# Antibody Fv design against a DUF1330 domain-containing protein

The starting design is an antibody Fv seated on a loop-rich surface of a DUF1330 domain-containing protein from Pseudomonadota. All structures and binding outcomes here are computed predictions, and none comes from an assay.

Target sequence: MHLIEILLPLRDADGEAFPAEYYDDLAQHLTDKFGGVTSFLRAPAEGRWHGGGATQREDIAVMEVMARSFDREWWAALKNELTAKFRQEELIVRCQMVELL

Starting design: VH: QVQLQQSGPGLVKPSQTLSLTCGISGDSITRDGNSWNWLRQSPSRGLEWLGRTYFGSRRFNDYAVSMKSRITINPDTSRNQFSLQLNSVTPEDTAVYYCARRYVIRIGDTQRIKMVWGRGTLVTVSS VL: QSVLTQPPSASGTPGQRVTISCSGSSSNIGSRSVNWYQQVPGKPPKLLIYYSDQRPSGVSDRFSGSKSGTSASLAISGLQSEDEADYYCEAKEYISMARVFGGGTKLTVL

Co-folded model of the target and the binder:
């Protein structure tokens, strides 16, 4: 089984949330193709920086898909579409092999 | 604090390229959360946003829909400045041009915006 | 003309409350926040309101913003002579992220 994760920003460059339709449309598309999608908020595992300074950080949304096969061309095309829609220079889509117990 | 210093010619002939530069002091152009904007203002068209270059976890540009075929905004990180190029100008492009910093700060779960404007540069497009 | 519609002028007397409207569409004000700017003649614009109802540091609490549906409003309470200026609303198109302005409102303090 392949676990595919799509990492999406929650806020645009002005600090304002993207329209909910962006996430709902993607979730529907993935559900239609793969039979389901899991979405959740992902916070960094680490806390504040040493030395008293704070670096600006961005919460992300993660959409996960479990698939029996991994079509690289299809996922690359989706990544390109999402990169444009979310105004990203580069959007992260990653895949790993997992075993279901 | 942050100051913006605009430079460039005040007179441009029709069909030529309008070129302006905005120098930045008091902050780095690449600081996370900075958005570097160009705007213009004329009596007939009012205030117009032209585009921006953004530095954050992601680097990108946005342009006004009406301008995207003619406009380029370029950062110059080594000189801590950014530029506007507007191709194929006509007298309708006569305006006061502003550069502006929009800085988004995250404090806990809230976002705050700080802005700084340049003084403006009158650009006349005339033969 | 401008994508967002503002009245070209507004007026009030010192101490009064004045509101300035800004009308847009579902693709801008209806989906995204509204900013307001004040411009005194001969100077660049100044941010008064962001995220529809937030004031930057140093802006008087006499200024307040709101939006409902596809319209936004700037309210100025306790009107003062130094409030005489041009006022612009700004919104963002929700797909393109391009910023659009109203035509401006010249406020006269009588």
């Amino acid at each position: 089984m392949h676990l595919i994760e799509i990492l999406l920003p929650l806020r645009d460059a002005d600090g304002e949330a993207f329209p909910a339709e962006y996430y709902d449309d993607l979730a529907q598309h993935l559900t239609d193709k793969f039979g389901g999608v899991t979405s959740f908020l992902r916070a960094p595992a680490e806390g504040r920086w040493h030395g008293g300074g704070a670096t600006q950080r961005e919460d992300i949304a993660v959409m996960e898909v479990m698939a029996r096969s991994f079509d690289r061309e299809w996922w690359a095309a989706l990544k390109n579409e999402l990169t444009a829609k979310f105004r990203q220079e580069e959007l992260i889509v990653r895949c790993q092999m997992v075993e279901l117990l | 604090q942050v100051q913006l210093q605009q430079s460039g010619p005040g007179l441009v002939k029709p069909s030529q390229t309008l070129s302006l530069t905005c120098g930045i002091s008091g902050d780095s152009i690449t600081r996370d959360g900075n958005s570097w904007n160009w705007l213009r203002q004329s009596p007939s068209r009012g205030l117009e946003w032209l585009g921006r270059t953004y530095f954050g976890s992601r680097r990108f540009n946005d342009y006004a829909v009406s301008m995207k075929s003619r406009i380029t905004i370029n950062p110059d990180t080594s000189r801590n400045q950014f530029s506007l190029q507007l191709n194929s100008v006509t007298p309708e492009d006569t305006a006061v041009y502003y550069c502006a910093r929009r800085y988004v700060i995250r404090i806990g779960d809230t976002q705050r915006i700080k802005m700084v404007w340049g003084r403006g540069t009158l650009v006349t497009v005339s033969s | 003309q401008s994508v967002l519609t503002q009245p070209p002028s507004a007026s009030g007397t010192p101490g009064q409350r004045v509101t300035i409207s800004c009308s847009g569409s579902s693709s801008n004000i209806g989906s995204r926040s509204v900013n307001w700017y004040q411009q005194v003649p001969g100077k660049p614009p100044k941010l008064l309101i962001y995220y529809s109802d937030q004031r930057p540091s140093g802006v008087s609490d006499r200024f307040s913003g709101s939006k409902s549906g596809t319209s936004a409003s700037l309210a100025i309470s306790g009107l003062q002579s130094e409030d005489e200026a041009d006022y612009y609303c700004e919104a963002k198109e929700y797909i393109s992220m391009a910023r659009v302005f109203g035509g401006g409102t010249k406020l006269t303090v009588l």

Numbering is sequential along each chain rather than following an antibody scheme. Residues marked VH or VL belong to the binder, and all others to the target.

The Fv cradles an acidic target loop. VL Lys92 forms salt bridges with Asp12, Asp14 and Glu16, VL Arg32 with Asp12 and Glu16, and VH Arg52 and VL Arg99 with Asp14. Nearby, VL Tyr94 rests on Pro19, while VH Phe60 and VH Asp62 hold Arg87. This design is the initial running best.

## 1. VH Tyr54→Ser, Ser57→Leu, Arg106→His and Ile113→Leu

Introducing these substitutions lowers predicted affinity. The pose shifts, and in CDR-H2, VH Ser54 trades packing on Ala13 for a hydrogen bond to its backbone, while VH Leu57 touches Ile60 instead of bonding to Glu58. In CDR-H3, VH His106 leaves the Arg57 backbone for Arg11 and Gly15, and VH Leu113 makes no lasting contact. The new bonds may not repay the packing lost elsewhere, including VH Val104 on Asp14.

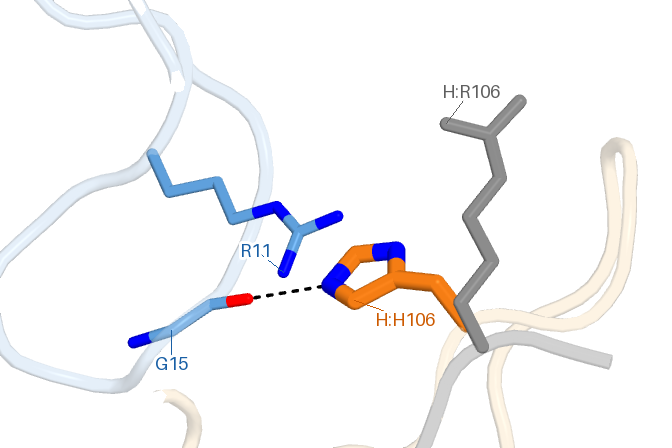
VH Arg106→His near target Arg11 and Gly15, with the old side chain gray, the new one orange and target residues blue. Here and below, any dashes link polar atoms that lie close in one sampled model; some don't hold up in repeat predictions, and the text doesn't count them.

## 2. VH Arg102→Lys and VL Ser33→Arg

This change seems to hurt predicted binding. The mutant has no reliable pose, so its contacts are unknown. VH Arg102 only grazes Asp14, whereas VL Ser33 in CDR-L1 hydrogen-bonds to Glu16. Arginine may be too long there despite its complementary charge.

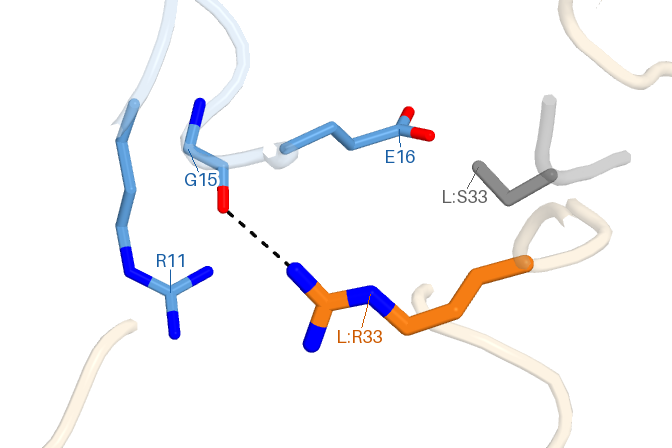
VL Ser33→Arg with target Arg11, Gly15 and Glu16.

## 3. VH Tyr54→Asn and VL Tyr51→Leu

Per the model, this pair probably impairs recognition. Again the Fv cannot be placed with confidence. VH Tyr54 normally covers Ala13, and VL Tyr51 in CDR-L2 lies against Asp14 and bonds to its backbone. Leucine has no hydroxyl for such a bond, but losing either ring could matter.

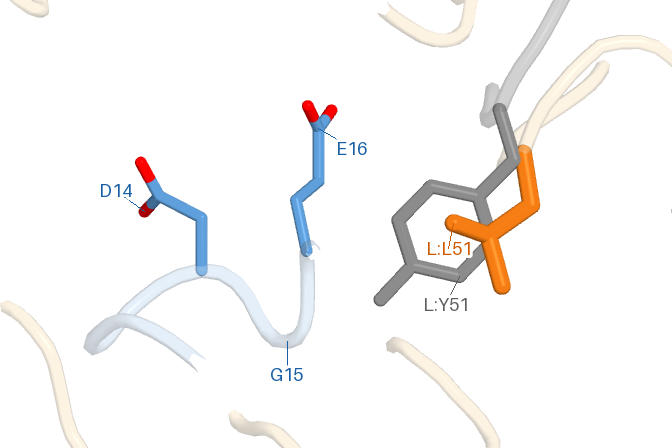
VL Tyr51→Leu with target Asp14, Gly15 and Glu16.

## 4. VL Tyr94→His and Ser96→Asn

Introducing this CDR-L3 pair leaves predicted affinity about level, and it is not carried forward. VL His94 still packs on Pro19 and adds a hydrogen bond to Glu21, while VL Ile95 takes over the backbone bond to Tyr22. VL Asn96 loses the bond to Arg87. Gains and losses appear to cancel.

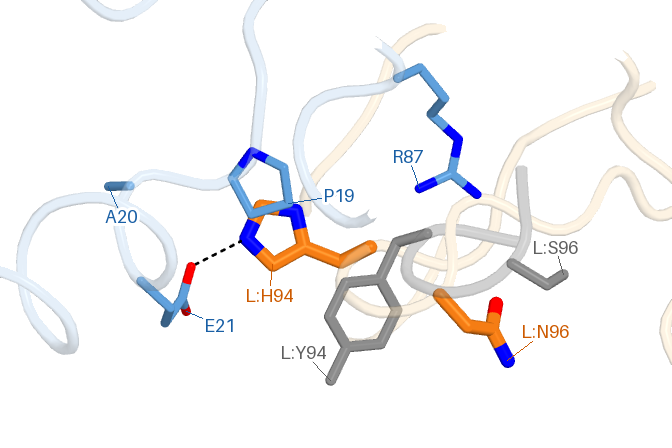
VL Tyr94→His and Ser96→Asn with target Pro19, Ala20, Glu21 and Arg87.

## 5. VH Phe60→Leu and VL Lys92→Asp

The change seems to hurt modelled binding. VH Leu60 only brushes Ala13 and Arg87, where the ring packs. VL Asp92 pairs with Arg87 but forfeits the salt bridges to the acidic loop and sits close to Asp12. That charge reversal is a plausible cause, although the smaller VH side chain may contribute.

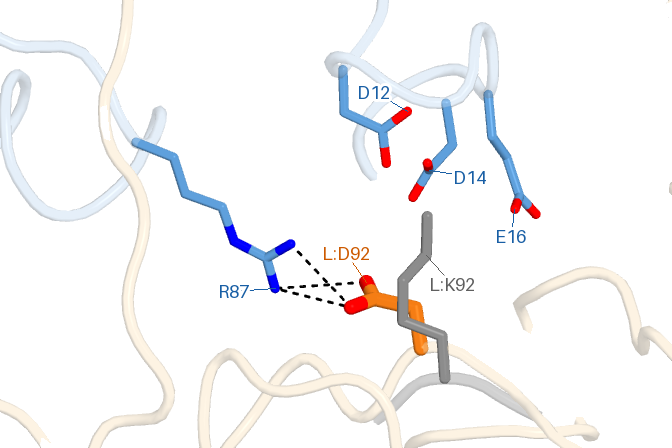
VL Lys92→Asp with target Asp12, Asp14, Glu16 and Arg87.

## 6. VH Arg58→Lys and Gln111→Leu

Per the model, this pair probably enhances recognition, and the mutant becomes the running best. VH Lys58 in CDR-H2 gives up a hydrogen bond to Gln88 and lies along Arg87 and Gln88. VH Leu111 in CDR-H3 keeps contact with Gly15, whose lack of a side chain may let leucine approach closely. The contacts explain the gain poorly, since VL Arg32 loses its salt bridges and VL Lys92 releases Glu16.

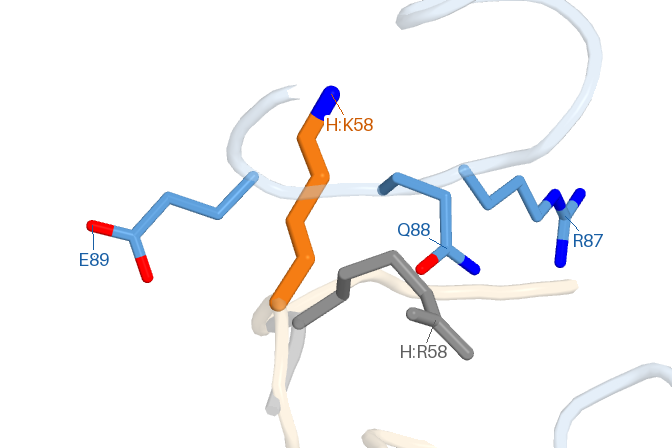
VH Arg58→Lys with target Arg87, Gln88 and Glu89.

## 7. VH Lys58→Tyr and Phe60→Leu

Introducing these substitutions lowers predicted affinity. VH Tyr58 bonds to the Ala13 backbone and stays on Gln88 but leaves Arg87. VH Leu60 keeps Arg87 and loses Ala13. Both mutants with this leucine fare worse, suggesting a preference for a ring, though neither isolates it.

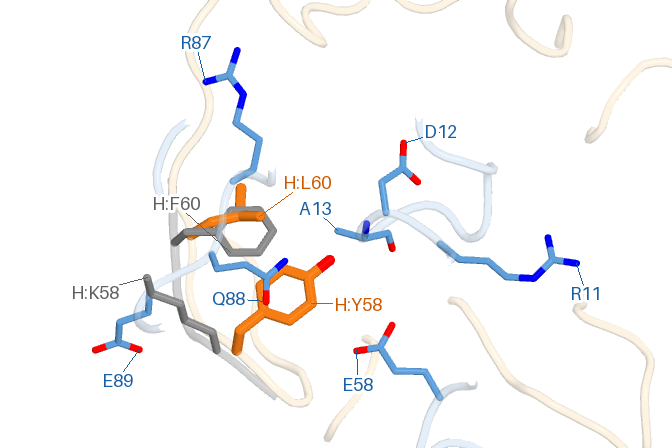
VH Lys58→Tyr and Phe60→Leu with target residues including Ala13, Arg87 and Gln88.

## 8. VH Lys58→Arg, Asp109→Gly, Leu111→Gln and VL Pro56→Ala

This set seems to hurt predicted binding. The restored VH Arg58 packs on Gln88 alone, and the restored VH Gln111 hydrogen-bonds to Arg11. VH Gly109 drops a bond to Thr55, while VL position 56 stays out of contact. Salt bridges to Asp12 and Glu16 return, so more ion pairs need not mean a better design. The result fits mutant 6, though the extra substitutions blur the comparison.

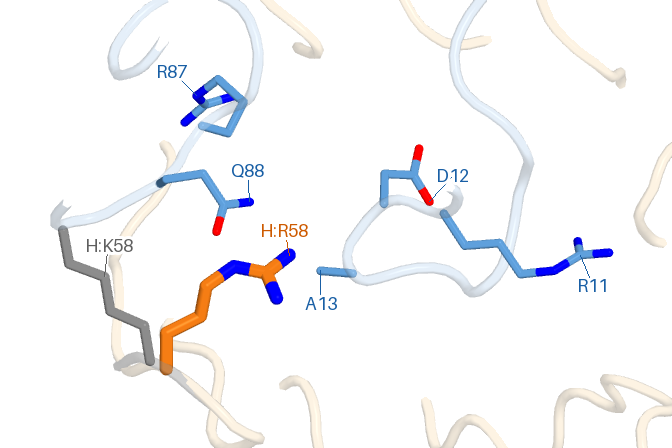
VH Lys58→Arg with target residues including Arg87 and Gln88.

## 9. VH Tyr54→Phe and VL Ser33→Asn

Per the model, this pair probably leaves recognition intact, and the running best stays. VH Phe54 covers Ala13 as tyrosine does, suggesting the hydroxyl is dispensable. VL Asn33, still compact and polar, preserves the hydrogen bonds to Glu16 and also packs against it.

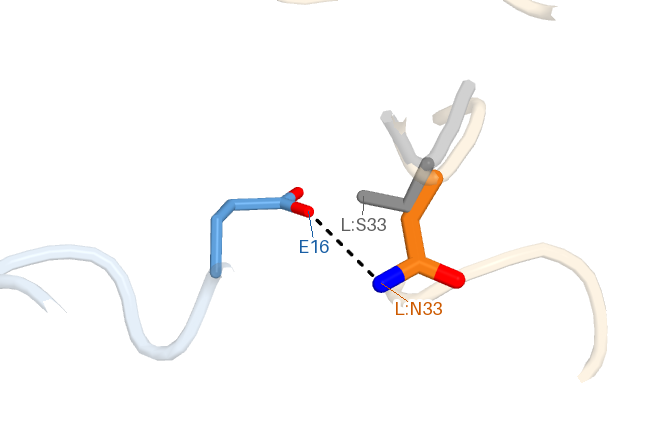
VL Ser33→Asn with target Glu16.

## 10. VL Tyr51→Glu and Tyr94→Phe

Introducing these substitutions sharply lowers predicted affinity. No dependable pose emerges. VL Glu51 would put negative charge beside the acidic loop, replacing a ring that rests on Gly15 and bonds to the Asp14 backbone. VL Phe94 could still cover Pro19 but lacks a polar group for Glu21. Charge repulsion seems the likelier culprit.

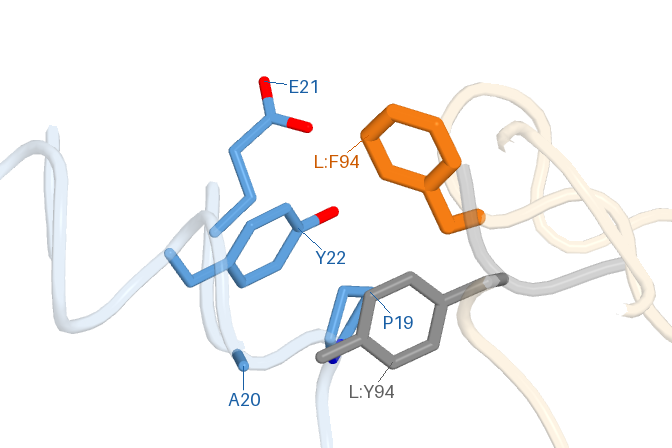
VL Tyr94→Phe with target Pro19, Ala20, Glu21 and Tyr22.

## 11. VH Tyr103→Arg and VL Arg32→Met, Glu93→Asp and Met97→Gln

This set seems to help predicted binding greatly, and the mutant becomes the running best. VL Met32 packs on Glu16 and Pro19, replacing an arginine that has already lost its salt bridges. VL Gln97 lies against Arg87 and hydrogen-bonds to it, where methionine makes only glancing contact. VL Tyr94 also gains packing on Tyr22. These closer fits may explain the gain, but VH Arg103 and VL Asp93, which lack steady target contacts, could act indirectly.

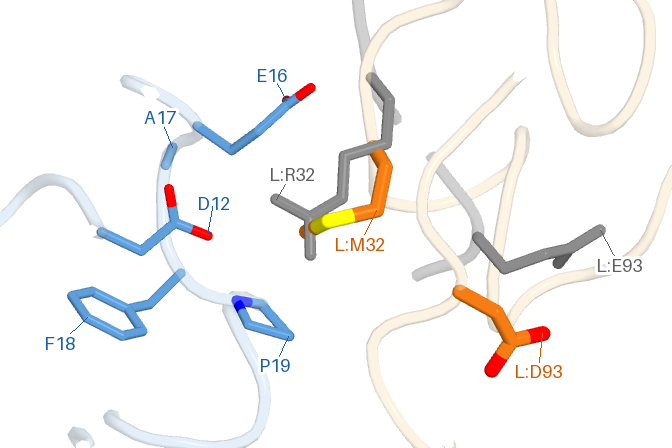
VL Arg32→Met and Glu93→Asp with target residues including Glu16 and Pro19.

## 12. VH Val104→Tyr and VL Lys92→Asn

Per the model, this pair probably impairs recognition severely. VH Tyr104 in CDR-H3 spreads over Ala13, Asp14 and Gly15, where valine meets only Asp14. VL Asn92 loses the salt bridges to Asp12 and Asp14. As in mutant 5, the missing positive charge is the likely problem, though the bulky tyrosine may share responsibility.

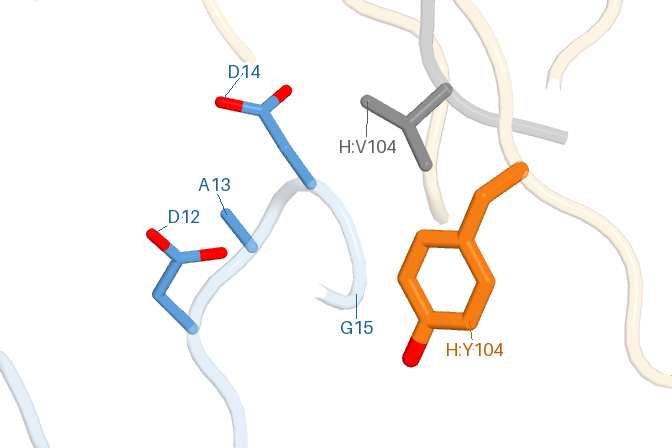
VH Val104→Tyr with target Asp12, Ala13, Asp14 and Gly15.

## 13. VH Asp109→Ala and VL Met32→Ala, Ser33→Tyr and Tyr94→Ser

Introducing these substitutions greatly lowers predicted affinity. The mutant finds no convincing pose. VH Asp109 only skims Arg57, so the VL changes look more consequential: VL Ala32 and VL Ser94 remove the bulk covering Pro19, and VL Tyr33 may crowd Glu16.

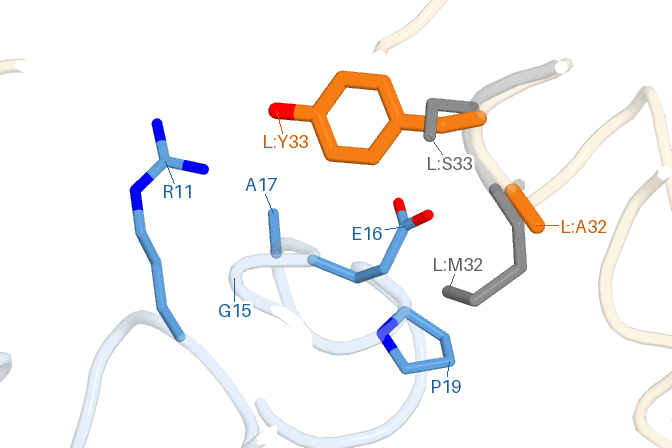
VL Ser33→Tyr and Met32→Ala, laid onto the earlier design's pose, with target residues including Glu16 and Pro19.

## 14. VH Tyr54→Arg and Lys58→Arg

The change seems to hurt modelled binding. VH Arg54 keeps Ala13 and adds a salt bridge to Asp14. VH Arg58 swings from Gln88 and Glu89 to the backbone of Arg11 and Asp12. The contacts do not clearly explain the decline, although Asp14 already has several cationic partners and may gain little from another.

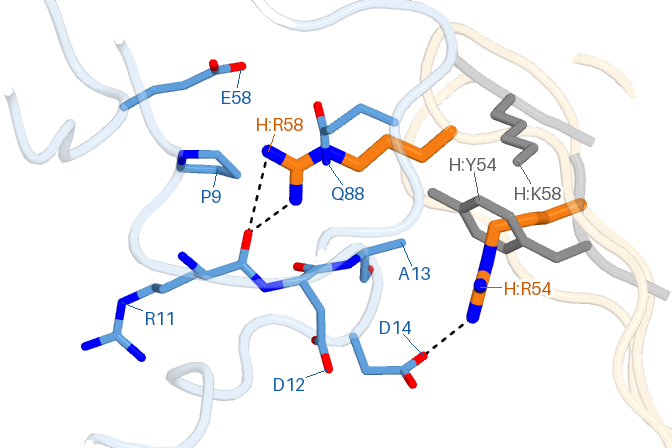
VH Lys58→Arg and Tyr54→Arg with target residues including Arg11, Asp12, Ala13, Asp14 and Gln88.

## 15. VH Phe60→Tyr and VL Tyr94→Asp

Per the model, this pair probably impairs recognition. VH Tyr60 packs on Arg87 as before. VL Asp94 loses Glu21 and Tyr22 and scarcely reaches Pro19, which VL Met32 also leaves. A short acid probably suits this patch poorly, being unable to cover the proline or complement the glutamate.

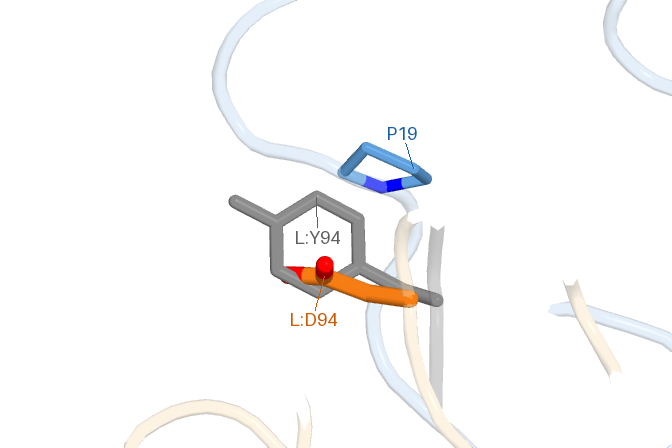
VL Tyr94→Asp with target Pro19.

## Overall best design

Mutant 11 is the overall best, predicted to bind far better than the start, with moderate confidence in its interface. It carries VH Arg58→Lys, Tyr103→Arg and Gln111→Leu, plus VL Arg32→Met, Glu93→Asp and Met97→Gln.

Final design: VH: QVQLQQSGPGLVKPSQTLSLTCGISGDSITRDGNSWNWLRQSPSRGLEWLGRTYFGSKRFNDYAVSMKSRITINPDTSRNQFSLQLNSVTPEDTAVYYCARRRVIRIGDTLRIKMVWGRGTLVTVSS VL: QSVLTQPPSASGTPGQRVTISCSGSSSNIGSMSVNWYQQVPGKPPKLLIYYSDQRPSGVSDRFSGSKSGTSASLAISGLQSEDEADYYCEAKDYISQARVFGGGTKLTVL

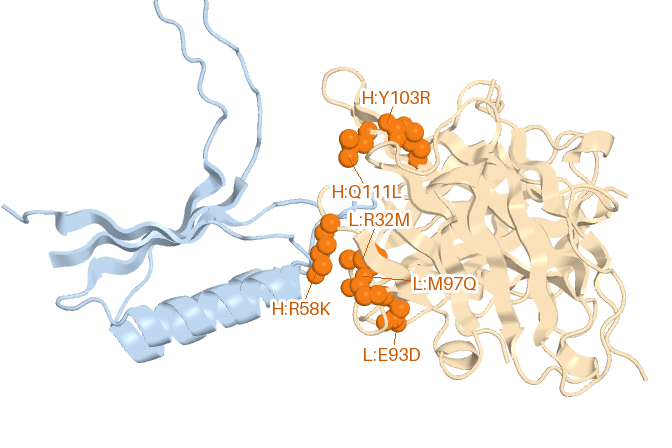
The final complex, with the target pale blue, the binder pale orange and side chains that differ from the start as orange spheres.

## What this target wants from a binder

Every mutant combines substitutions, so preferences at single positions are inferences. The predictions favor positive charge facing Asp12 and Asp14, supplied by VL Lys92, VL Arg99 and VH Arg52. Around that core they favor close packing: an aromatic VH residue 54 on Ala13, VH Val104 on Asp14, and VL Tyr51 and VH Leu111 on Gly15. Glu16 suits a compact polar VL residue 33, either serine or asparagine.

At Pro19 and Glu21, the predictions favor VL Met32 alongside a hydrogen-bonding ring at VL position 94, such as tyrosine or histidine. Arg87 is best served by VH Phe60, VH Asp62 and VL Gln97, with VH Lys58 nearby on Gln88 and Glu89.

The predictions argue against removing the charge at VL position 92, placing acids beside the acidic loop, enlarging VL residue 33 much beyond asparagine, and trading interface rings for small side chains.